Fitting a nanobody to a VOC domain-containing protein

Oily side chains gain from being buried, while charged ones resist losing their water. This site, on a VOC domain-containing protein from Actinomycetes, mixes the two: a helical stretch bearing aromatic and acidic residues lies beside strands and loops with both nonpolar and charged groups. A binder has to accommodate them all.

Target sequence: MTTSAMPPDVSGFGRVTQIAWVTDDLDATEAMLSAVFGVKKWTRIPDVHFGPETCTYRGAPADFTATIALSYLDDMQLELILPVSGTSIYTEFLERNSAGLHHVCVEPPDLDVALDHATSQGMEVVQDGVMPGGMRFAYLSAPAAALPYMELVFVPPEIRAFYDYIKNEQA

Starting nanobody: DVQLQESGGGLVQAGGSLRLSCAASGSVSSFTAMGWWRQAPGKEREFVARITRDGDIKLADSVKGRFTISIDSAENTLALQMNRLKPEDTAVYYCFALGNFFYWGQGTQVTVSS

Structure prediction before any mutation:
């Protein structure tokens, strides 16, 4: 006789670790957020390519490029995304809005379990992939619930070290 | 894509010196910054030093006055000169480079005996 397993502890999604903006003017957005939050330095990663071998956009192979700027307010990562080329949920956002707040990010202890749970609750993965260094990301949308995008990530040790470097540059 | 290879680790007595080198497969002039982290067993990674393309240097407080970081553009290497070593400096030392992405080397062991 087997008993039903207890449901997974979905409180294990973790805390919000990142707040992110999409912008069409990276310099202006950096300057405003620096003034508002008091952050002193942004690290830019220009021309990050999200290619068709490892990334997906709305069910199809992705092929887009963005410049990403990262900073920290204490333990909260601030991310700015400037689309450079190709179609993405970032270009969709700018077509419908001014530059603005785009998503929040969490780092669940088990990304696949968290994704399975979120999709079972009616959320849809609209953009996902694997980046150099083994970082995994997935953007979830729930338009019927009028929620912003939520990003779920797995951050391997190499990428964590990079984030620690960025955070250290604020000191 | 980018390959980083550390060398120069080893066993040294306290008070001694070691020089670590990091060879890069890409041009060192193309990176925004290069540097060193270290990790002792059971401890969190610890920042050691970094140098930017413009020559700006940052050192951890624990190594100021003892460690020197430099780039040799002719040999396309990053170096860390470690003087007056202490047992607390025992760790695996990792080279890193920031370019289009953040790259790590495989690490080199430094062991400082008392």
């Amino acid at each position: 006789m087997t008993t039903s397993a207890m449901p997974p502890d979905v409180s294990g999604f973790g805390r919000v670790t990142q707040i992110a903006w999409v912008t069409d003017d990276l310099d202006a957005t950096e300057a405003m957020l620096s003034a508002v939050f008091g952050v002193k330095k942004w690290t830019r990663i220009p021309d990050v390519h999200f290619g068709p071998e490892t990334c997906t956009y709305r069910g199809a192979p992705a092929d887009f490029t963005a410049t990403i700027a990262l900073s920290y307010l204490d333990d909260m990562q601030l991310e700015l995304i400037l689309p450079v080329s190709g179609t993405s949920i970032y270009t969709e956002f700018l077509e419908r809005n001014s530059a603005g707040l785009h998503h929040v990010c969490v780092e669940p202890p088990d990304l696949d379990v968290a994704l399975d749970h979120a999709t079972s609750q009616g959320m849809e993965v609209v953009q996902d992939g694997v980046m150099p260094g083994g970082m995994r990301f997935a953007y979830l949308s729930a338009p019927a619930a009028a929620l912003p995008y939520m990003e779920l990530v797995f951050v391997p040790p190499e990428i964590r070290a990079f984030y620690d470097y960025i955070k250290n540059e604020q000191a | 894509d980018v390959q980083l290879q550390e060398s120069g680790g080893g066993l040294v007595q306290a008070g001694g010196s070691l020089r670590l080198s990091c060879a890069a497969s890409g041009s060192v002039s193309s990176f925004t910054a290069m540097g060193w982290w270290r990790q002792a067993p059971g401890k969190e990674r610890e920042f050691v030093a970094r140098i930017t393309r413009d020559g700006d240097i940052k050192l951890a407080d624990s190594v100021k006055g003892r460690f020197t970081i430099s780039i040799d553009s002719a040999e396309n290497t990053l170096a860390l000169q470690m003087n007056r070593l202490k047992p607390e400096d025992t760790a695996v030392y990792y080279c890193f480079a920031l370019g289009n992405f953040f790259y790590w080397g495989q690490g080199t062991q430094v062991t400082v005996s008392s």

Residues are numbered sequentially along each chain, not by an antibody scheme. All structures and binding changes here were predicted by computer, and none was measured in an experiment. Each mutant was built from and compared with the reference, the best design up to that point.

1. Y103R replaced a CDR3 tyrosine that had no steady contact with the target. Computed binding held level, and the starting design remained the reference. The arginine formed a salt bridge with target E158, perhaps too exposed to water to be worth much.

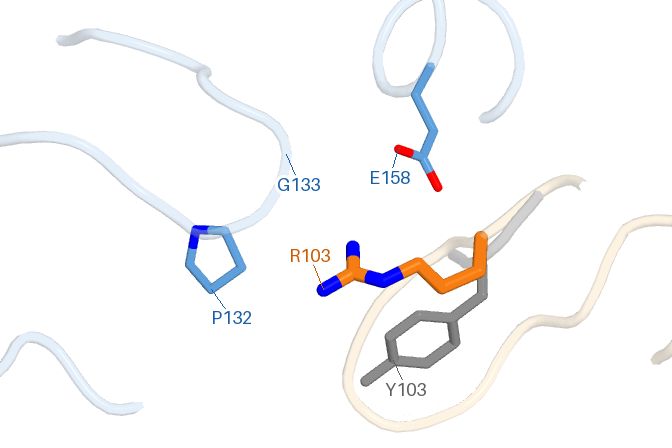
Y103R near target P132, G133 and E158, with the old side chain gray, the new one orange and target residues blue. Here and below, any dashes link polar atoms that lie close in one sampled model; the text counts only contacts that most of the models share.

2. A33W and L98K changed a CDR1 alanine that grazed target Y165 and a CDR3 leucine that lay against target F162 and Y165. Predicted affinity fell sharply, and both were dropped. The mutant had no reliable pose. Crowding by tryptophan or burial of lysine's charge could have been responsible.

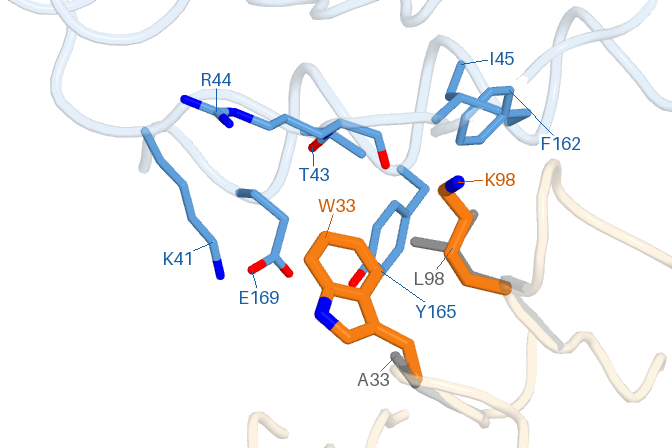
A33W and L98K laid onto the earlier design's pose, near target T43, R44, I45, F162 and Y165.

3. F101W enlarged a CDR3 ring that rested on target P132. Computed binding went up, making this mutant the reference. Tryptophan kept that contact and reached target I45 and V48, probably covering more nonpolar surface. The gain came despite a lost salt bridge between binder R45 and target D164.

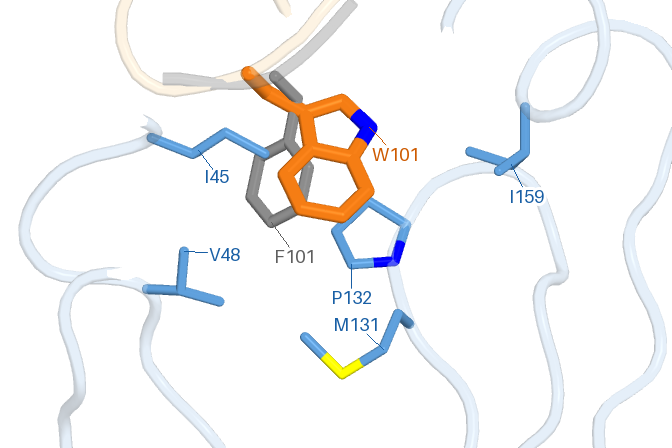
F101W with target I45, V48, M131, P132 and I159.

4. S29D altered a CDR1 serine with no steady target contact, while W101S removed the ring touching target I45, V48 and P132. Predicted affinity hardly moved, so the reference stood. The aspartate found no partner, the new serine only brushed target I45, and binder L98 picked up target T43. These contacts do not explain why losing so large a ring was tolerated.

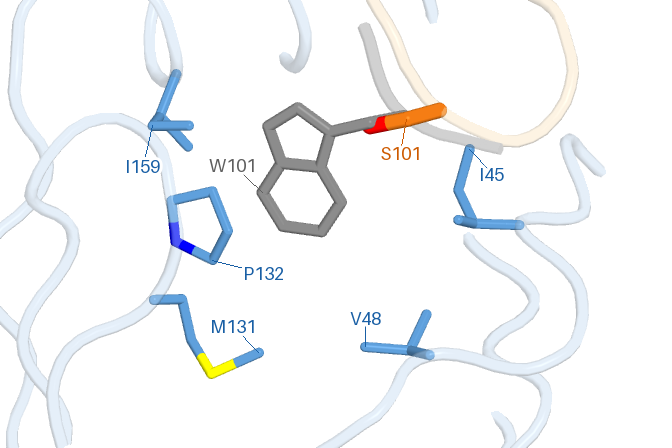
W101S with target I45, V48, M131, P132 and I159.

5. F102M put a flexible chain in place of the CDR3 ring lying on target F162. Computed binding went down, and phenylalanine stayed. Methionine touched target E158 as well as F162, but likely matched the aromatic partner less well than a rigid, flat ring did.

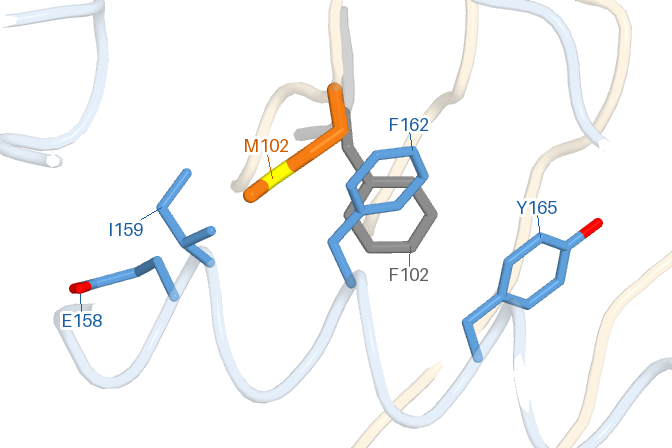
F102M with target E158, I159, F162 and Y165.

6. W101R introduced a charge where tryptophan met target I45, V48 and P132. The result was a steep fall in predicted affinity, and the substitution was discarded. Arginine kept only P132, and binder W37 lost its contacts with target Y165 and N168. A long, charged side chain probably suited this nonpolar patch poorly.

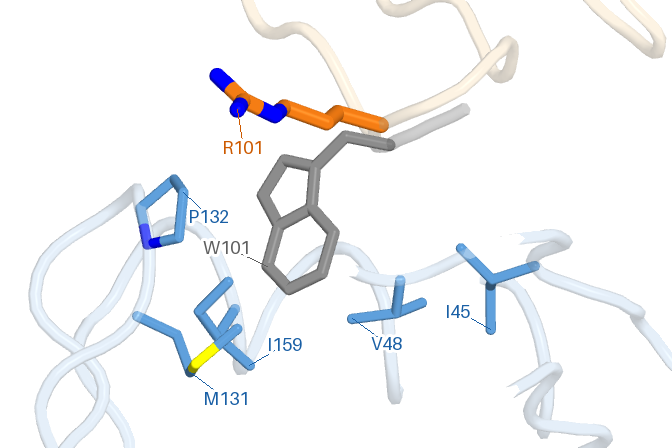
W101R with target I45, V48, M131, P132 and I159.

7. L98Q swapped the leucine on target F162 for a polar amide. Computed binding went down, so leucine was retained. Glutamine made only glancing contact with target T43, R44, F162 and Y165, apparently giving up snug packing without a hydrogen bond in return.

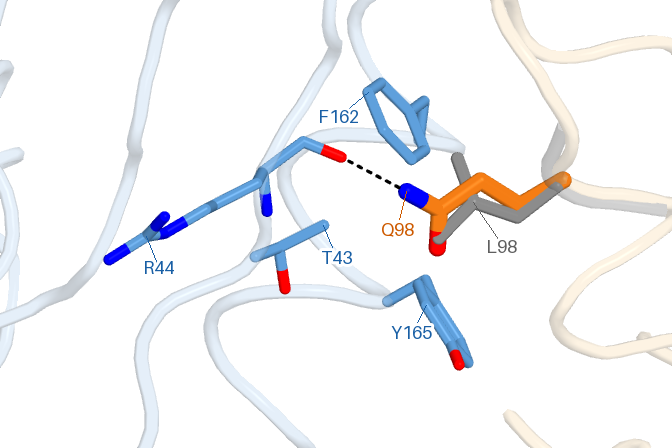
L98Q with target T43, R44, F162 and Y165.

8. A33V enlarged the alanine that grazed target Y165, and F102Y added a hydroxyl to the ring on target F162. Predicted affinity rose, and both entered the reference. Valine had no steady contact, but tyrosine nestled among target I45, I159, F162 and Y163, hydrogen bonding to the last. Binder W37 also gained contact with target F162 and a hydrogen bond to the backbone of target A161. The tyrosine's contacts suggest a reason for the gain, though the two substitutions were not separated.

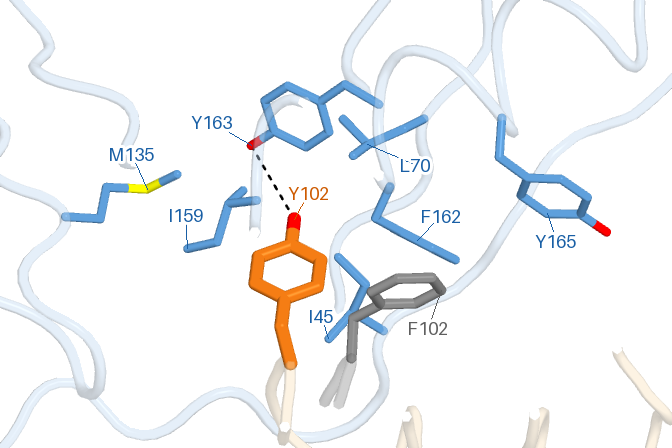
F102Y with target I45, I159, F162, Y163 and their neighbors.

9. G99A added a methyl group to a CDR3 glycine that lightly touched target I45 and P46. Computed binding was essentially unchanged, and glycine stayed. Alanine made the same faint contacts, so the methyl seemed to find nothing to fill.

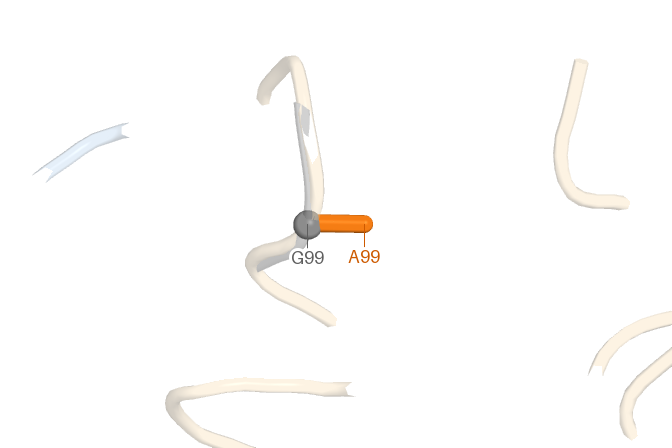
G99A, with no target residue close enough to be drawn.

10. R50A cut back a CDR2 arginine that formed a salt bridge with target E169, packed and hydrogen bonded with target Y165, and sat near the positive charge of target K41. Predicted affinity rose, and this became the reference. Alanine still touched Y165, now joined by binder V33, while binder T32 gained a hydrogen bond to the backbone of target R44. Relief from repulsion and crowding may have outweighed the lost polar bonds.

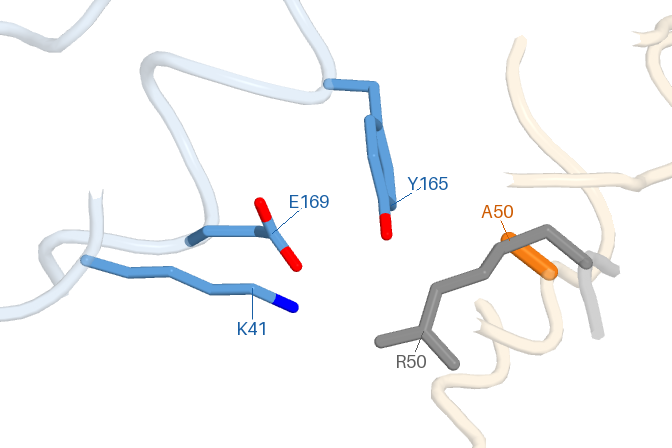
R50A with target K41, Y165 and E169.

11. T52S removed a methyl from a CDR2 threonine that skimmed target Y165. With computed binding about the same, the reference was kept. Serine hydrogen bonded to target K41, but water could probably have served that lysine just as well.

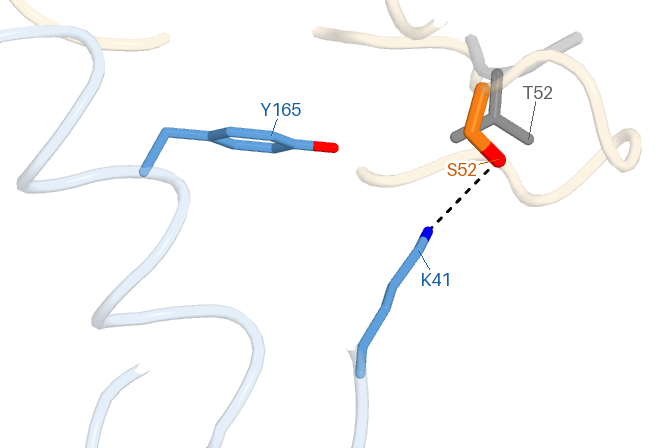
T52S with target K41 and Y165.

12. W101L replaced a tryptophan that by now lay against target V48, M131, P132 and M135 and hydrogen bonded to the P132 backbone. Computed binding went down sharply, and tryptophan remained. Leucine touched only P132, and several contacts elsewhere disappeared. Being nonpolar was apparently not enough, since leucine lacks the ring's reach and its hydrogen-bonding NH.

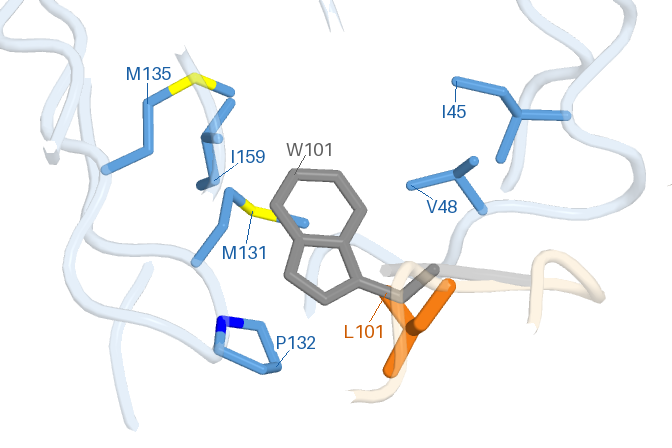
W101L with target I45, V48, M131, P132, M135 and I159.

13. L98I reshaped the leucine on target I45 and F162, and W101T removed the ring spanning target V48, M131, P132 and M135. Predicted affinity fell a long way, and neither was kept. Isoleucine touched target F162 and Y165 but not I45, while threonine held only P132. The missing ring was a plausible cause, but isoleucine may have contributed, and serine at 101 had been tolerated in an earlier mutant.

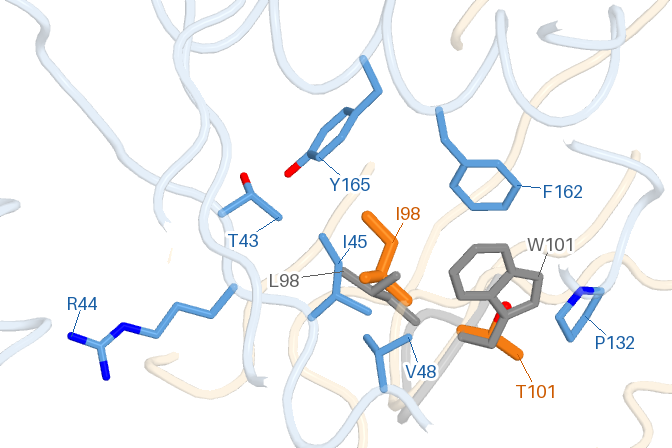
L98I and W101T with target I45, V48, P132, F162 and Y165.

14. Y102H put a smaller, more polar ring among target I45, I159, F162 and Y163. Computed binding went down, leaving tyrosine in place. Histidine retained I159 and F162 but lost the other two, presumably because it could not reach across the pocket.

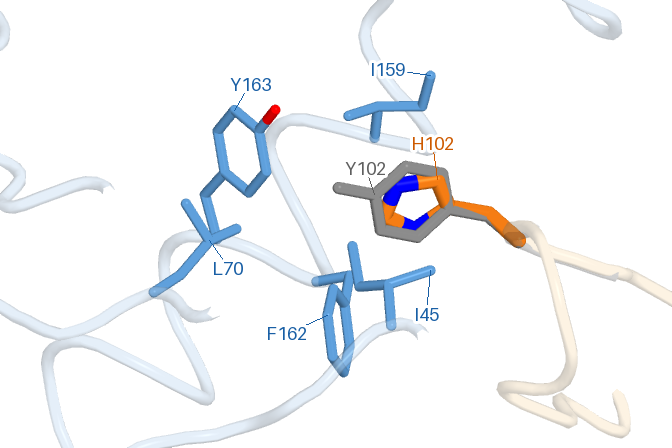
Y102H with target I45, L70, I159, F162 and Y163.

15. K58R changed a CDR2 lysine that barely met target Y165, N168 and E169, and L98N changed the leucine on target I45 and F162. Predicted affinity stayed about level, and the reference did not change. Arginine packed against target N168 and formed a salt bridge with E169. Asparagine kept F162 and hydrogen bonded to the backbone of target R44, a bond glutamine had not made. Either new interaction might have offset the lost I45 contact.

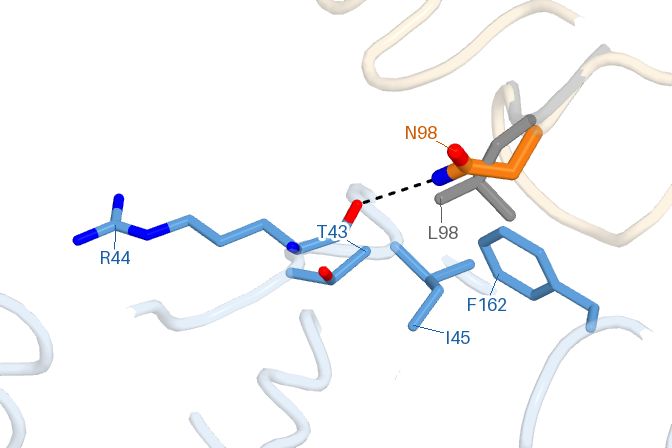
L98N with target T43, R44, I45 and F162.

16. Y102L exchanged the tyrosine among target I45, I159, F162 and Y163 for an aliphatic side chain. Predicted affinity fell, and the substitution was set aside. Like histidine, leucine touched only I159 and F162, and binder T32 and W37 lost their hydrogen bonds to the target backbone. The pocket again seemed to prefer a longer, aromatic occupant.

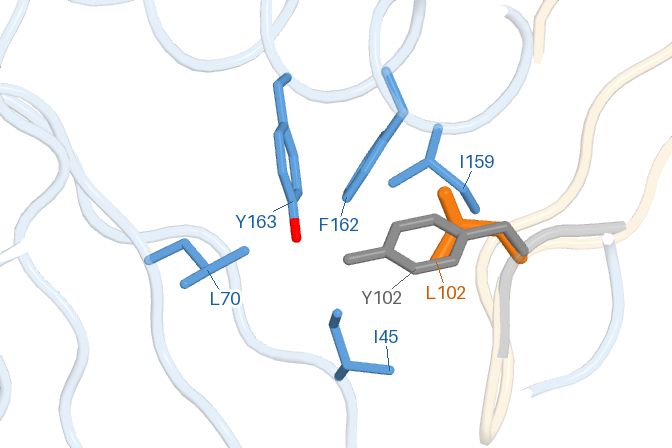
Y102L with target I45, L70, I159, F162 and Y163.

The best design was mutant 10, carrying A33V, R50A, F101W and F102Y. Its computed binding was far above that of the starting nanobody, and its interface was predicted with confidence.

Final nanobody: DVQLQESGGGLVQAGGSLRLSCAASGSVSSFTVMGWWRQAPGKEREFVAAITRDGDIKLADSVKGRFTISIDSAENTLALQMNRLKPEDTAVYYCFALGNWYYWGQGTQVTVSS

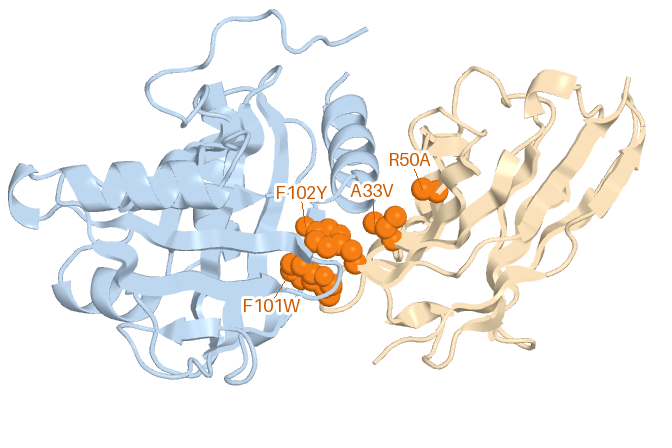
The final complex, with the target pale blue, the binder pale orange and side chains that differ from the start as orange spheres.

For this target, the predictions favor two large aromatic residues in CDR3: tryptophan at binder 101, over target V48, M131, P132 and M135, and tyrosine at 102, among target I45, I159, F162 and Y163. Leucine suits binder 98, against target I45 and F162, although asparagine with a backbone hydrogen bond was tolerated alongside K58R. Binder W37 and F96 also cover target F162, while V33, W37, F47 and a small residue at 50 surround target Y165.

The predictions argue against arginine at binder 50 near target K41, arginine or leucine at 101, methionine, histidine or leucine at 102, glutamine at 98, and the pairs A33W with L98K and L98I with W101T. Extra salt bridges and hydrogen bonds at the margins brought no clear predicted gain. What the modelled interface favors most is close, well-shaped packing on the target's nonpolar side chains.